The target is the anti-anti-sigma factor of Novispirillum itersonii.

Target sequence: MDYTVTSSGDTRTASLKGRLTFQEQRLFRTLIEDMFSEAAARYVIDLKQVEYIDSSGLGMLLIARKRAQQAKAVIALTNVPANARETFTTARFEDLFEISG

Starting antibody Fv, with heavy chain (HC) and light chain (LC) each numbered sequentially: VH: QVQLQESGPGLVKPSETLSLTCTVSGGSNIFYPISWIRQPPGKGLEWIGYIDALGKAEYNPSLKSRVTISVDTAKNQFSLNLNSVTAADTAVYYCARGDINVDDLKFLFIGMGVWGQGTPVTVSS VL: DIVMTQSPLSLPVTPGEPASMSCRSSQSLLFSDGDSSLDWYLQKPGQSPQLLIYLASNRFSGVSDRFSGSGSGTNFTLKISRVEAEDVGVYYCMQFYGTPFTFGPGTKVDIK

In silico complex, binder last:
């Protein structure tokens, strides 16, 4: 997995690429520290280049949500790939995140 | 109070398919993968693969061409199928649940905290 | 595949005395946050393996404080401060840094 973090206005966006599975747990913790290193009103995780996600990957996204709640900020997911939609629906992520794209 | 129990035939003929089921009871969670592990008589442990409740699986490359792990979420059952068995596949087969350390800012796999009792399988003609 | 080795393979012990065993990996199991992806399991005679230590040094729920794990990267140690008869069995280290997960060959602990 690779990622980049950018800021625009009051929004910080993490753009993820590759796999989001059990093996990426520790890199994801580094991403979280980077993403939340600056205060923002809105945090976005861009999934456009995510090719594969499992149940551990869903758990990692829930950790990001917990961090945003602690910061009293909005958390959103964008560009959910078609091959991950069933997984997100099964986990009811539309109840937990703003979802767009 | 999570419990795992393996079931299946204890004797399988060479070249046939070994089929085992792991039943999970006492609370389940989509985040906890189920692994299959085997132990030949008098030998160490070999990880076969895991699958999560969403059907996402990873396999040991040494067995990947012959093995399939599947899940029936309605029954909380996880199945192992190993094709074209030989005497080298004789072992005790375990299922084990991946355990997760949940703390303030972590959702982290830590290993296999719950194991079934194991089921011995002999491959013999 | 990450190869795990253990020494000694056989460890005769006297009840009440300390015991120590080691595990080595063919590559670093260390992640950038300082955690090492290394577990210790005990398989008592006739039983399934049970998790003792996770992430090199953390005792799993219900595990006696007589057990302690240490080490990082490629070298790991399991210690029993005072051996009891119930500690007899085979101790396996396992890495989960990557798939396939791999176990060491085991250290068999027996009473002298």
């Amino acid at each position: 997995m690779d990622y980049t973090v950018t800021s625009s206005g009051d929004t910080r966006t993490a753009s993820l690429k590759g796999r989001l599975t059990f093996q990426e747990q520790r890199l994801f913790r580094t991403l979280i520290e980077d993403m939340f290193s600056e205060a923002a009103a809105r945090y976005v995780i861009d999934l456009k280049q995510v090719e594969y996600i499992d149940s551990s990957g869903l758990g990692m996204l829930l950790i990001a949500r917990k961090r945003a709640q602690q910061a009293k900020a909005v958390i959103a997911l964008t560009n959910v790939p078609a091959n991950a939609r069933e997984t997100f629906t099964t986990a009811r992520f539309e109840d937990l995140f703003e979802i767009s794209g | 109070q999570v419990q795992l129990q393996e079931s299946g035939p204890g004797l399988v003929k060479p070249s046939e398919t070994l089929s085992l089921t792991c039943t999970v009871s006492g609370g389940s969670n989509i985040f906890y993968p189920i692994s299959w592990i085997r132990q030949p008589p008098g030998k160490g442990l070999e990880w076969i693969g895991y699958i999560d409740a969403l059907g996402k699986a990873e396999y040991n490359p040494s067995l990947k061409s012959r093995v399939t792990i599947s899940v029936d979420t309605a029954k909380n059952q996880f199945s192992l199928n190993l094709n074209s068995v030989t005497a080298a596949d004789t072992a005790v087969y375990y299922c084990a649940r991946g355990d997760i350390n949940v703390d303030d800012l972590k959702f982290l796999f830590i290993g296999m905290g719950v194991w079934g009792q194991g089921t011995p399988v002999t491959v013999s003609s | 595949d990450i190869v795990m080795t253990q020494s000694p393979l056989s460890l005769p012990v006297t009840p009440g005395e300390p015991a120590s065993m080691s595990c080595r990996s063919s590559q670093s199991l260390l992640f950038s946050d300082g955690d090492s992806s290394l577990d210790w399991y005990l398989q008592k005679p006739g039983q399934s393996p049970q998790l003792l230590i996770y992430l090199a040094s953390n005792r799993f729920s219900g595990v006696s404080d007589r057990f302690s794990g240490s080490g990082s990267g490629t070298n790991f140690t399991l210690k029993i401060s005072r051996v009891e008869a119930e500690d007899v069995g085979v101790y396996y280290c396992m890495q989960f840094y990557g798939t396939p997960f791999t176990f060491g060959p085991g250290t068999k602990v027996d009473i002298k």

All structures and binding outcomes here were predicted by computation, and none was measured.

## Step 1: HC 50 and 52, LC 37

The combined HC Y50V/D52Q and LC S37L substitutions reduced predicted affinity, and the starting design remained the template. HC Asp52 in CDR-H2 had hydrogen-bonded to target Ser55, including its backbone, despite lying near the like-charged Asp54. HC Tyr50 had only grazed the target, and LC Ser37 had no stable contact. The variant could not be placed reliably. A longer glutamine may have spoiled the hydrogen bonds, but no edit was tested alone.

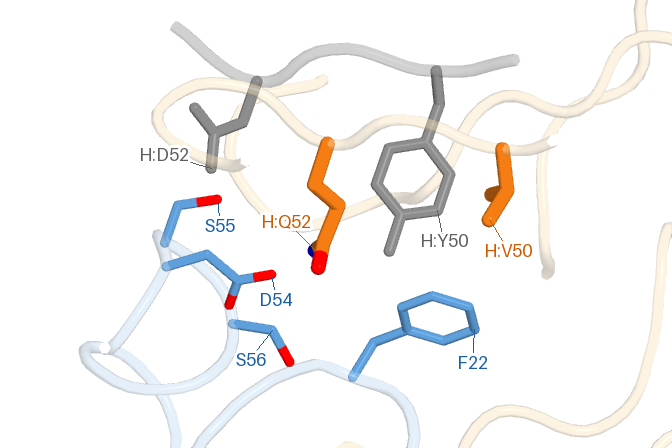
HC D52Q/Y50V near target Phe22, Asp54 and Ser55, with old side chains gray, new ones orange and target residues blue. Throughout, dashed lines are the polar contacts of just the one model drawn; the text follows the consensus of the predictions, so the two can differ.

## Step 2: LC 32

The binder bearing LC S32G was predicted to perform like the template and was not kept. Serine at this CDR-L1 position had no lasting contact, and glycine merely brushed target Arg29, suggesting that the hydroxyl contributed little.

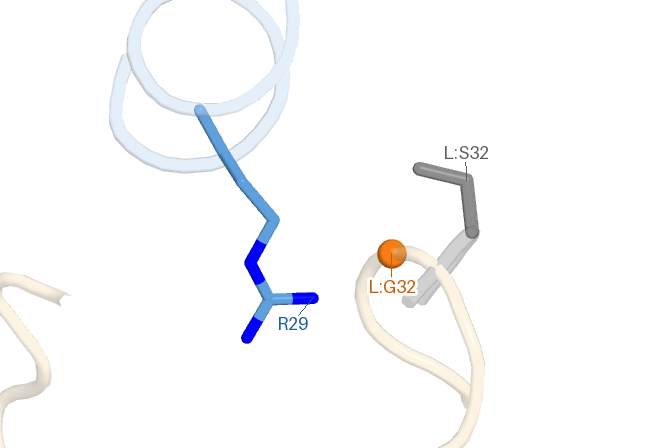
LC S32G near target Arg29, with the old binder laid onto the new pose.

## Step 3: HC 58, 103 and 107

The HC E58V/D103Q/F107M change hurt predicted binding and was discarded. HC Glu58 had formed a salt bridge with target Arg19. In CDR-H3, HC Phe107 had rested against target Gly59 and Ile63, while HC Asp103 had skimmed target Lys66. With no trustworthy pose for the variant, the effects of losing the charges and the ring could not be separated.

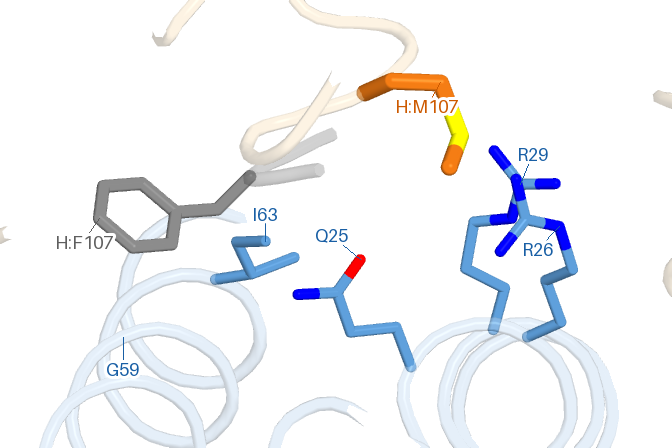
HC F107M, laid onto the earlier pose, near target Arg29, Gly59 and Ile63.

## Step 4: HC 31, LC 31 and 55

Following HC F31N and LC F31L/L55I, predicted binding was reduced, so the template stood. HC Phe31 in CDR-H1 had covered Leu58, Gly59 and Leu62 on a target helix, a nonpolar patch ill suited to asparagine. LC Phe31 had lain against target Arg26, which LC Leu55 touched lightly. The variant's pose was uncertain, and either lost ring could have mattered.

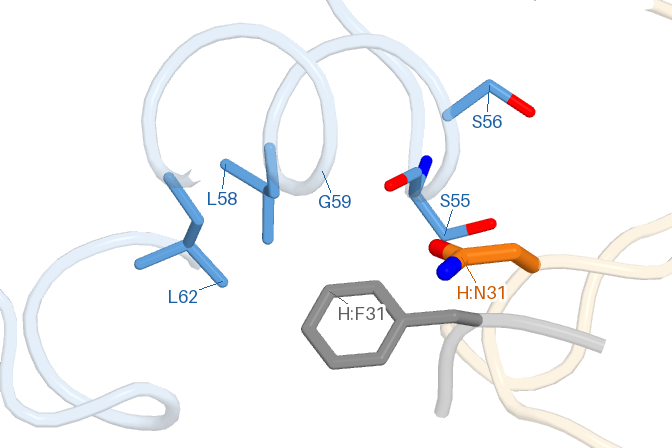
HC F31N beside target Leu58, Gly59 and Leu62.

## Step 5: HC 31 and 107, LC 97

The HC F31I/F107M and LC Y97F substitutions lowered predicted affinity and were dropped. LC Tyr97 had no stable contact, whereas both HC phenylalanines had leaned on the helix around target Gly59. Glycine leaves an open surface that a flat ring can cover, so hydrophobicity alone may have been insufficient. Without a dependable pose, this remained conjecture.

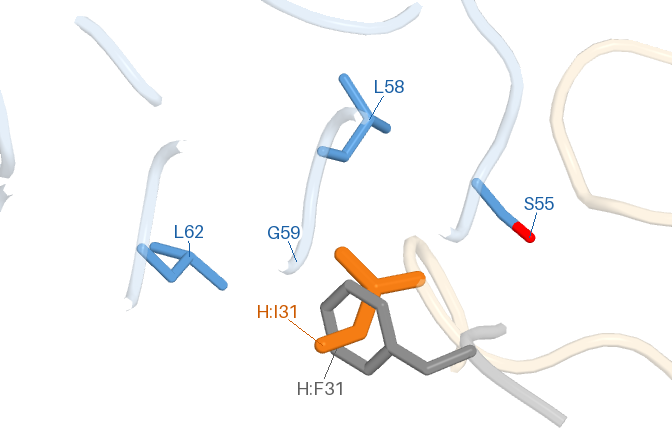
HC F31I beside target Leu58, Gly59 and Leu62.

## Step 6: HC 98

The binder bearing HC G98F outperformed the template in the prediction and replaced it. Glycine at the base of CDR-H3 had made no steady contact, but the new ring reached target Phe22. HC Pro33 also met that residue, LC Phe96 left it, and HC Phe109 gained packing against target Gln25 and Ser56. The ring probably filled space beside an exposed aromatic side chain.

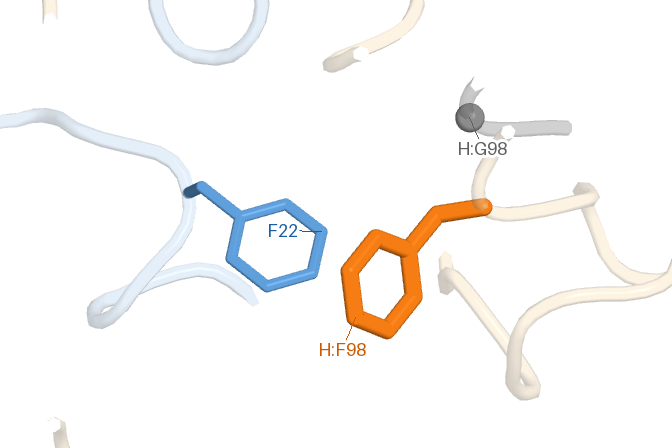
HC G98F beside target Phe22.

## Step 7: HC 106 and 108, LC 36

Together, the HC K106I/L108V and LC S36Q changes hurt predicted binding and were not retained. HC Ile106 packed against target Arg29, where lysine had brought a like charge close. However, HC Val108 traded leucine's packing on target Gln25 and Arg26 for a backbone hydrogen bond to Gln25. LC position 36 lost its faint contact with target Arg26, and LC Ser37 its hydrogen bond there. These losses may have outweighed any electrostatic relief.

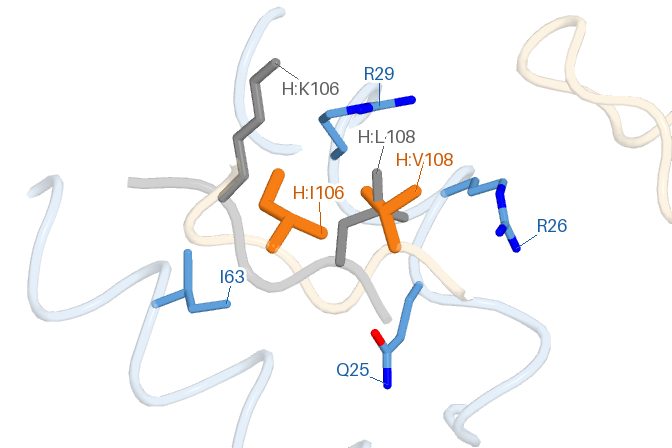
HC L108V/K106I near target Gln25, Arg26 and Arg29.

## Step 8: HC 52, 54 and 105

Following HC D52W/L54V/L105R, predicted binding was sharply reduced, and the variant, which had no reliable pose, was set aside. Tryptophan replaced the small aspartate hydrogen-bonded to target Ser55. Valine shortened a side chain that had touched target Ser55 and Thr87, and arginine added charge where leucine had grazed target Ile63 and Gln70. Crowding at HC 52 was plausible but was not isolated.

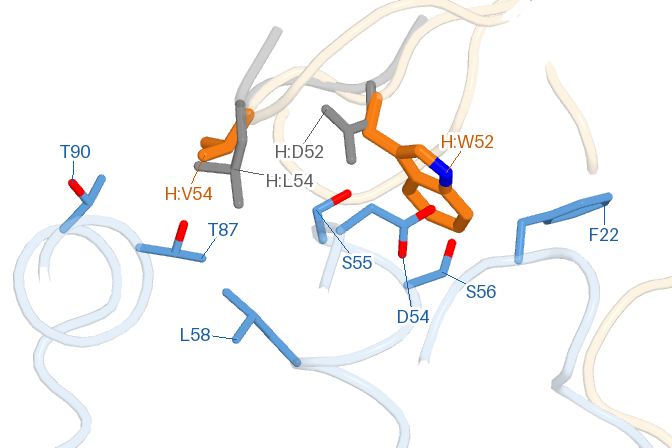
HC L54V/D52W, laid onto the earlier pose, near target Asp54, Ser55 and Thr87.

## Step 9: HC 106

The HC K106D substitution reduced predicted affinity and was rejected. Where lysine had sat near the like-charged target Arg29, aspartate packed against it and formed a salt bridge. Meanwhile, LC Asp33 lost its packing on the same arginine. The two acids may have competed for one partner, although the contacts did not fully explain the decline.

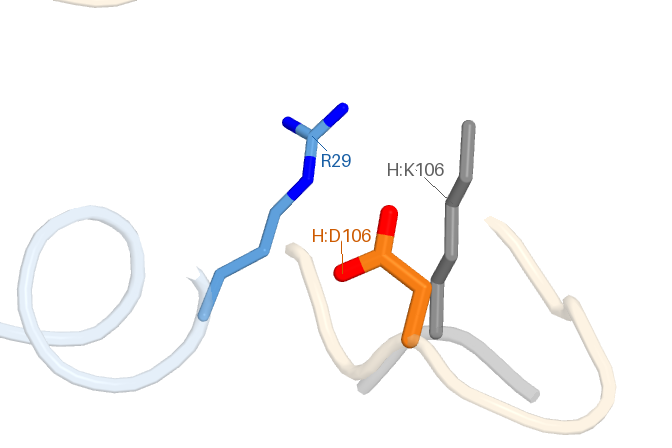
HC K106D beside target Arg29.

## Step 10: HC 33

The binder bearing HC P33L was predicted to outperform the template and took its place. Proline and leucine at this CDR-H1 position both contacted target Phe22, so the visible differences lay in CDR-H3. HC Ile100 gained target Ser56, HC Val102 gained target Leu62, and HC Asp103 formed a backbone hydrogen bond with target Lys66. HC Phe107 left target Ser56, Gly59 and Met60. The benefit may have come from this reseating of the neighboring loop.

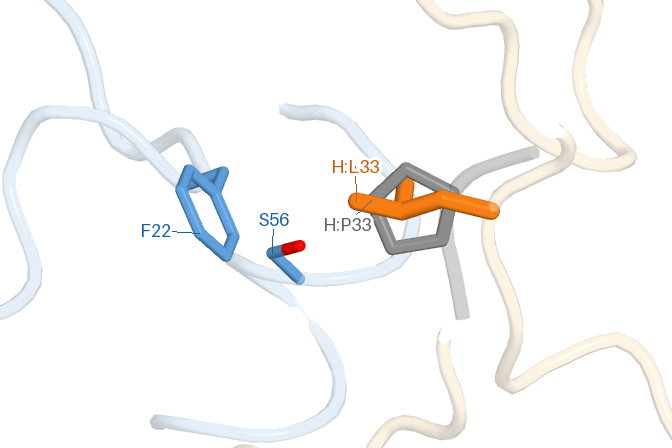
HC P33L near target Phe22 and Ser56.

## Step 11: HC 53

The HC A53T change was neutral for predicted binding and was not adopted. Both residues at this CDR-H2 position only skirted target Ser55, so the added hydroxyl apparently found no useful partner. The hydrogen bond between HC Asp103 and target Lys66 disappeared without evident cost.

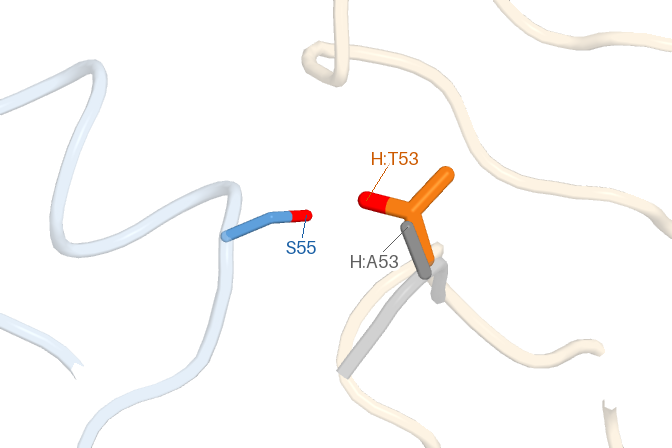
HC A53T beside target Ser55.

## Step 12: HC 31

Following HC F31I, this time alone, predicted binding was greatly reduced, and phenylalanine was retained. The ring had spanned target Leu58, Gly59 and Leu62, whereas isoleucine just reached target Ser55 and Gly59. HC Tyr50 and Phe98 also lost target Phe22, and HC Ile100 lost target Ser56. The broad ring therefore seemed to anchor the wider interface, consistent with steps 4 and 5.

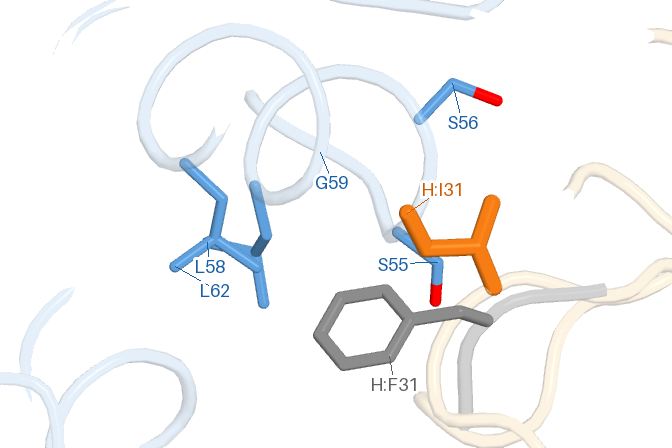
HC F31I near target Ser55, Leu58, Gly59 and Leu62.

## Step 13: LC 96

The LC F96N substitution was neutral with respect to predicted affinity, leaving the template unchanged. Phenylalanine in CDR-L3 had packed against target Phe22, while asparagine only brushed it and Gln25. HC Leu33 and Phe98 also lost that aromatic partner, but HC Phe107 gained packing on target Gln25 and Ser56 and a backbone hydrogen bond to Arg29. The rearrangement may have compensated.

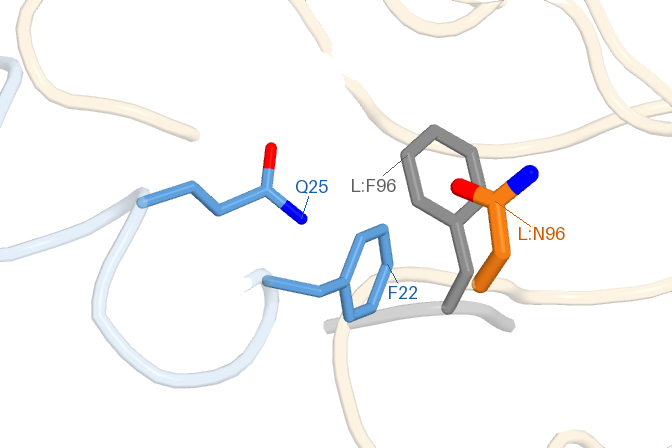
LC F96N near target Phe22 and Gln25.

## Step 14: HC 58

The binder bearing HC E58Q matched the template in the prediction and was not carried forward. Glutamate in CDR-H2 had made a salt bridge to target Arg19 and a hydrogen bond to target Gln23, whereas glutamine barely reached Arg19. Such polar pairs can contribute little when water competes for them, which may have applied here.

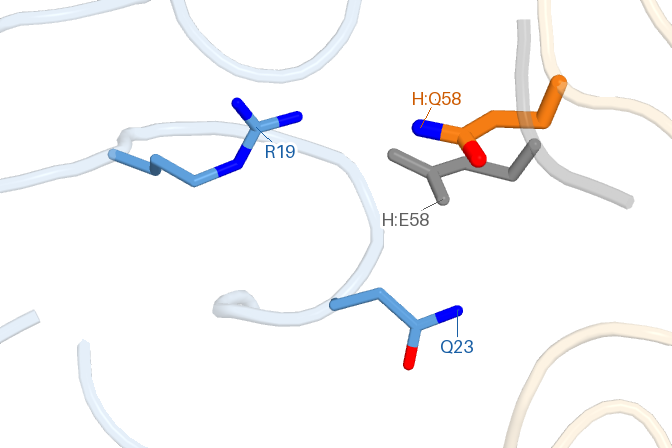
HC E58Q near target Arg19 and Gln23.

## Step 15: HC 100

The HC I100V change hurt predicted binding, so isoleucine stayed. It had packed against target Ser56, and valine, one carbon smaller, made no steady contact. HC Phe98, Val102 and Asp103 also lost their respective contacts with target Phe22, Leu62 and Lys66. The extra reach probably helped to seat CDR-H3.

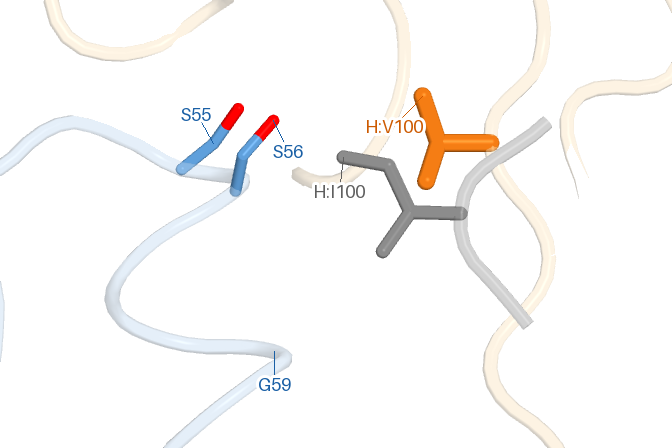
HC I100V near target Ser55, Ser56 and Gly59.

## Step 16: HC 102, LC 60 and 99

Following HC V102T and LC F60A/T99L, predicted binding was enhanced, and this variant became the template. HC Thr102 kept valine's contact with target Leu62 but not Gly59. LC Leu99 kept threonine's packing on target Gln23 without its hydrogen bond, and LC 60 had no stable contact in either form.

Elsewhere, HC Leu105 moved from target Lys66 to Arg29 and Ile32, adding a backbone hydrogen bond with Arg29, while HC Leu33 and Tyr50 left target Phe22. The new seating of HC Leu105 may have driven the gain, but no single edit could be credited.

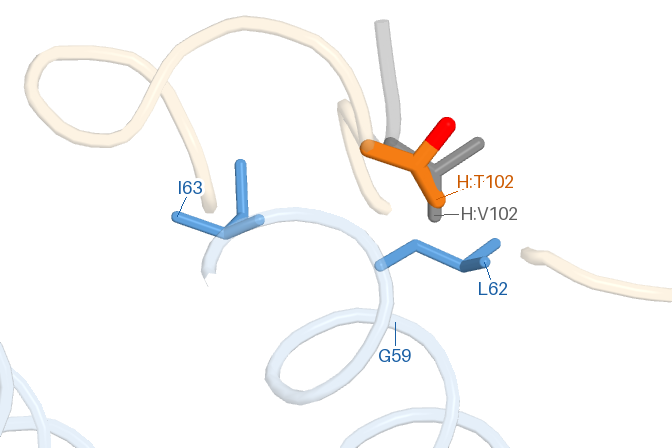
HC V102T near target Gly59, Leu62 and Ile63.

## Step 17: LC 101

The LC F101R substitution reduced predicted affinity and was discarded. Phenylalanine in CDR-L3 had packed against target Phe22, whereas arginine found no stable partner. LC Asp33 regained packing on target Arg29, evidently too little to compensate. A flexible, charged side chain seemed a poor replacement for the ring.

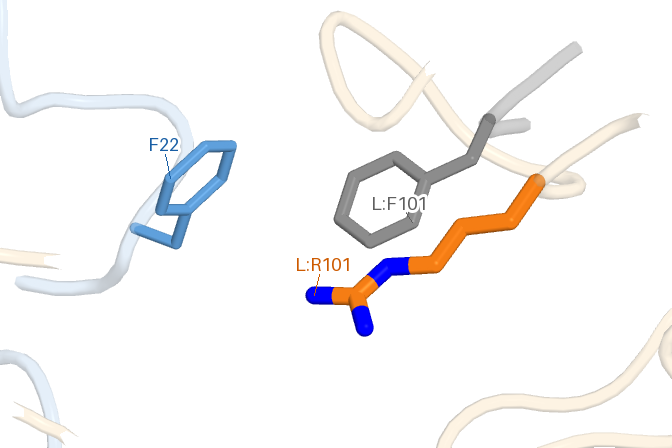
LC F101R near target Phe22.

## Step 18: HC 109, LC 97 and 101

The binder bearing HC F109Y and LC Y97L/F101Y was predicted to underperform the template by a wide margin and was dropped. Both new tyrosines still met target Phe22, but HC Tyr109 lost phenylalanine's contacts with target Gln25 and Ser56. LC Leu97 lost tyrosine's hydrogen bond to target Arg26. HC Leu108 gained target Gln25, while HC Lys56 lost its hydrogen bond to the backbone of target Ile53. Hydroxyls may have been unwelcome around the target's aromatic ring, though the edits were not separated.

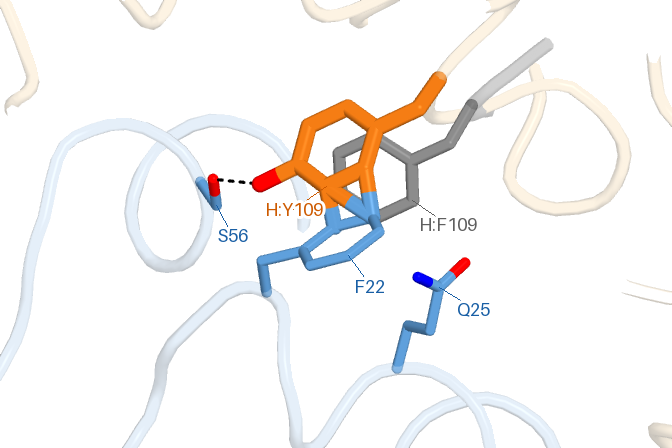
HC F109Y near target Phe22, Gln25 and Ser56.

## The resulting design

The best design came from step 16 and carried HC P33L/G98F/V102T and LC F60A/T99L. It had a confidently modelled interface and was predicted to bind far better than the starting antibody.

Final sequence: VH: QVQLQESGPGLVKPSETLSLTCTVSGGSNIFYLISWIRQPPGKGLEWIGYIDALGKAEYNPSLKSRVTISVDTAKNQFSLNLNSVTAADTAVYYCARFDINTDDLKFLFIGMGVWGQGTPVTVSS VL: DIVMTQSPLSLPVTPGEPASMSCRSSQSLLFSDGDSSLDWYLQKPGQSPQLLIYLASNRASGVSDRFSGSGSGTNFTLKISRVEAEDVGVYYCMQFYGLPFTFGPGTKVDIK

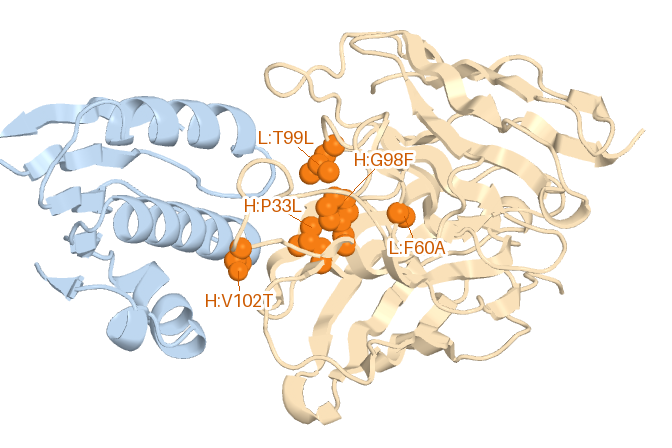
The final complex, with the target pale blue, the binder pale orange and side chains that differ from the start as orange spheres.

The predictions favored broad nonpolar contact at two sites. On target Leu58, Gly59 and Leu62, they called for the flat ring of HC Phe31. Around target Phe22, they favored aromatic packing, supplied by HC Phe109, LC Phe101 and the more dispensable LC Phe96. HC Phe98 and Leu33 each improved predicted binding, although neither retained packing there in the final model.

CDR-H3 was best served by the reach of HC Ile100 toward target Ser56, and HC Leu105 lay across target Phe28, Arg29, Ile32 and Ile63. The hydrogen bonds of HC Asp52 to target Ser55 and LC Tyr97 to target Arg26 appeared worth keeping, though they were altered only in combined edits.

Salt bridges were a weaker guide, since removing the one to target Arg19 was neutral and adding one to target Arg29 accompanied lower predicted affinity. The clearest edits to avoid were isoleucine at HC 31, valine at HC 100, aspartate at HC 106 and arginine at LC 101.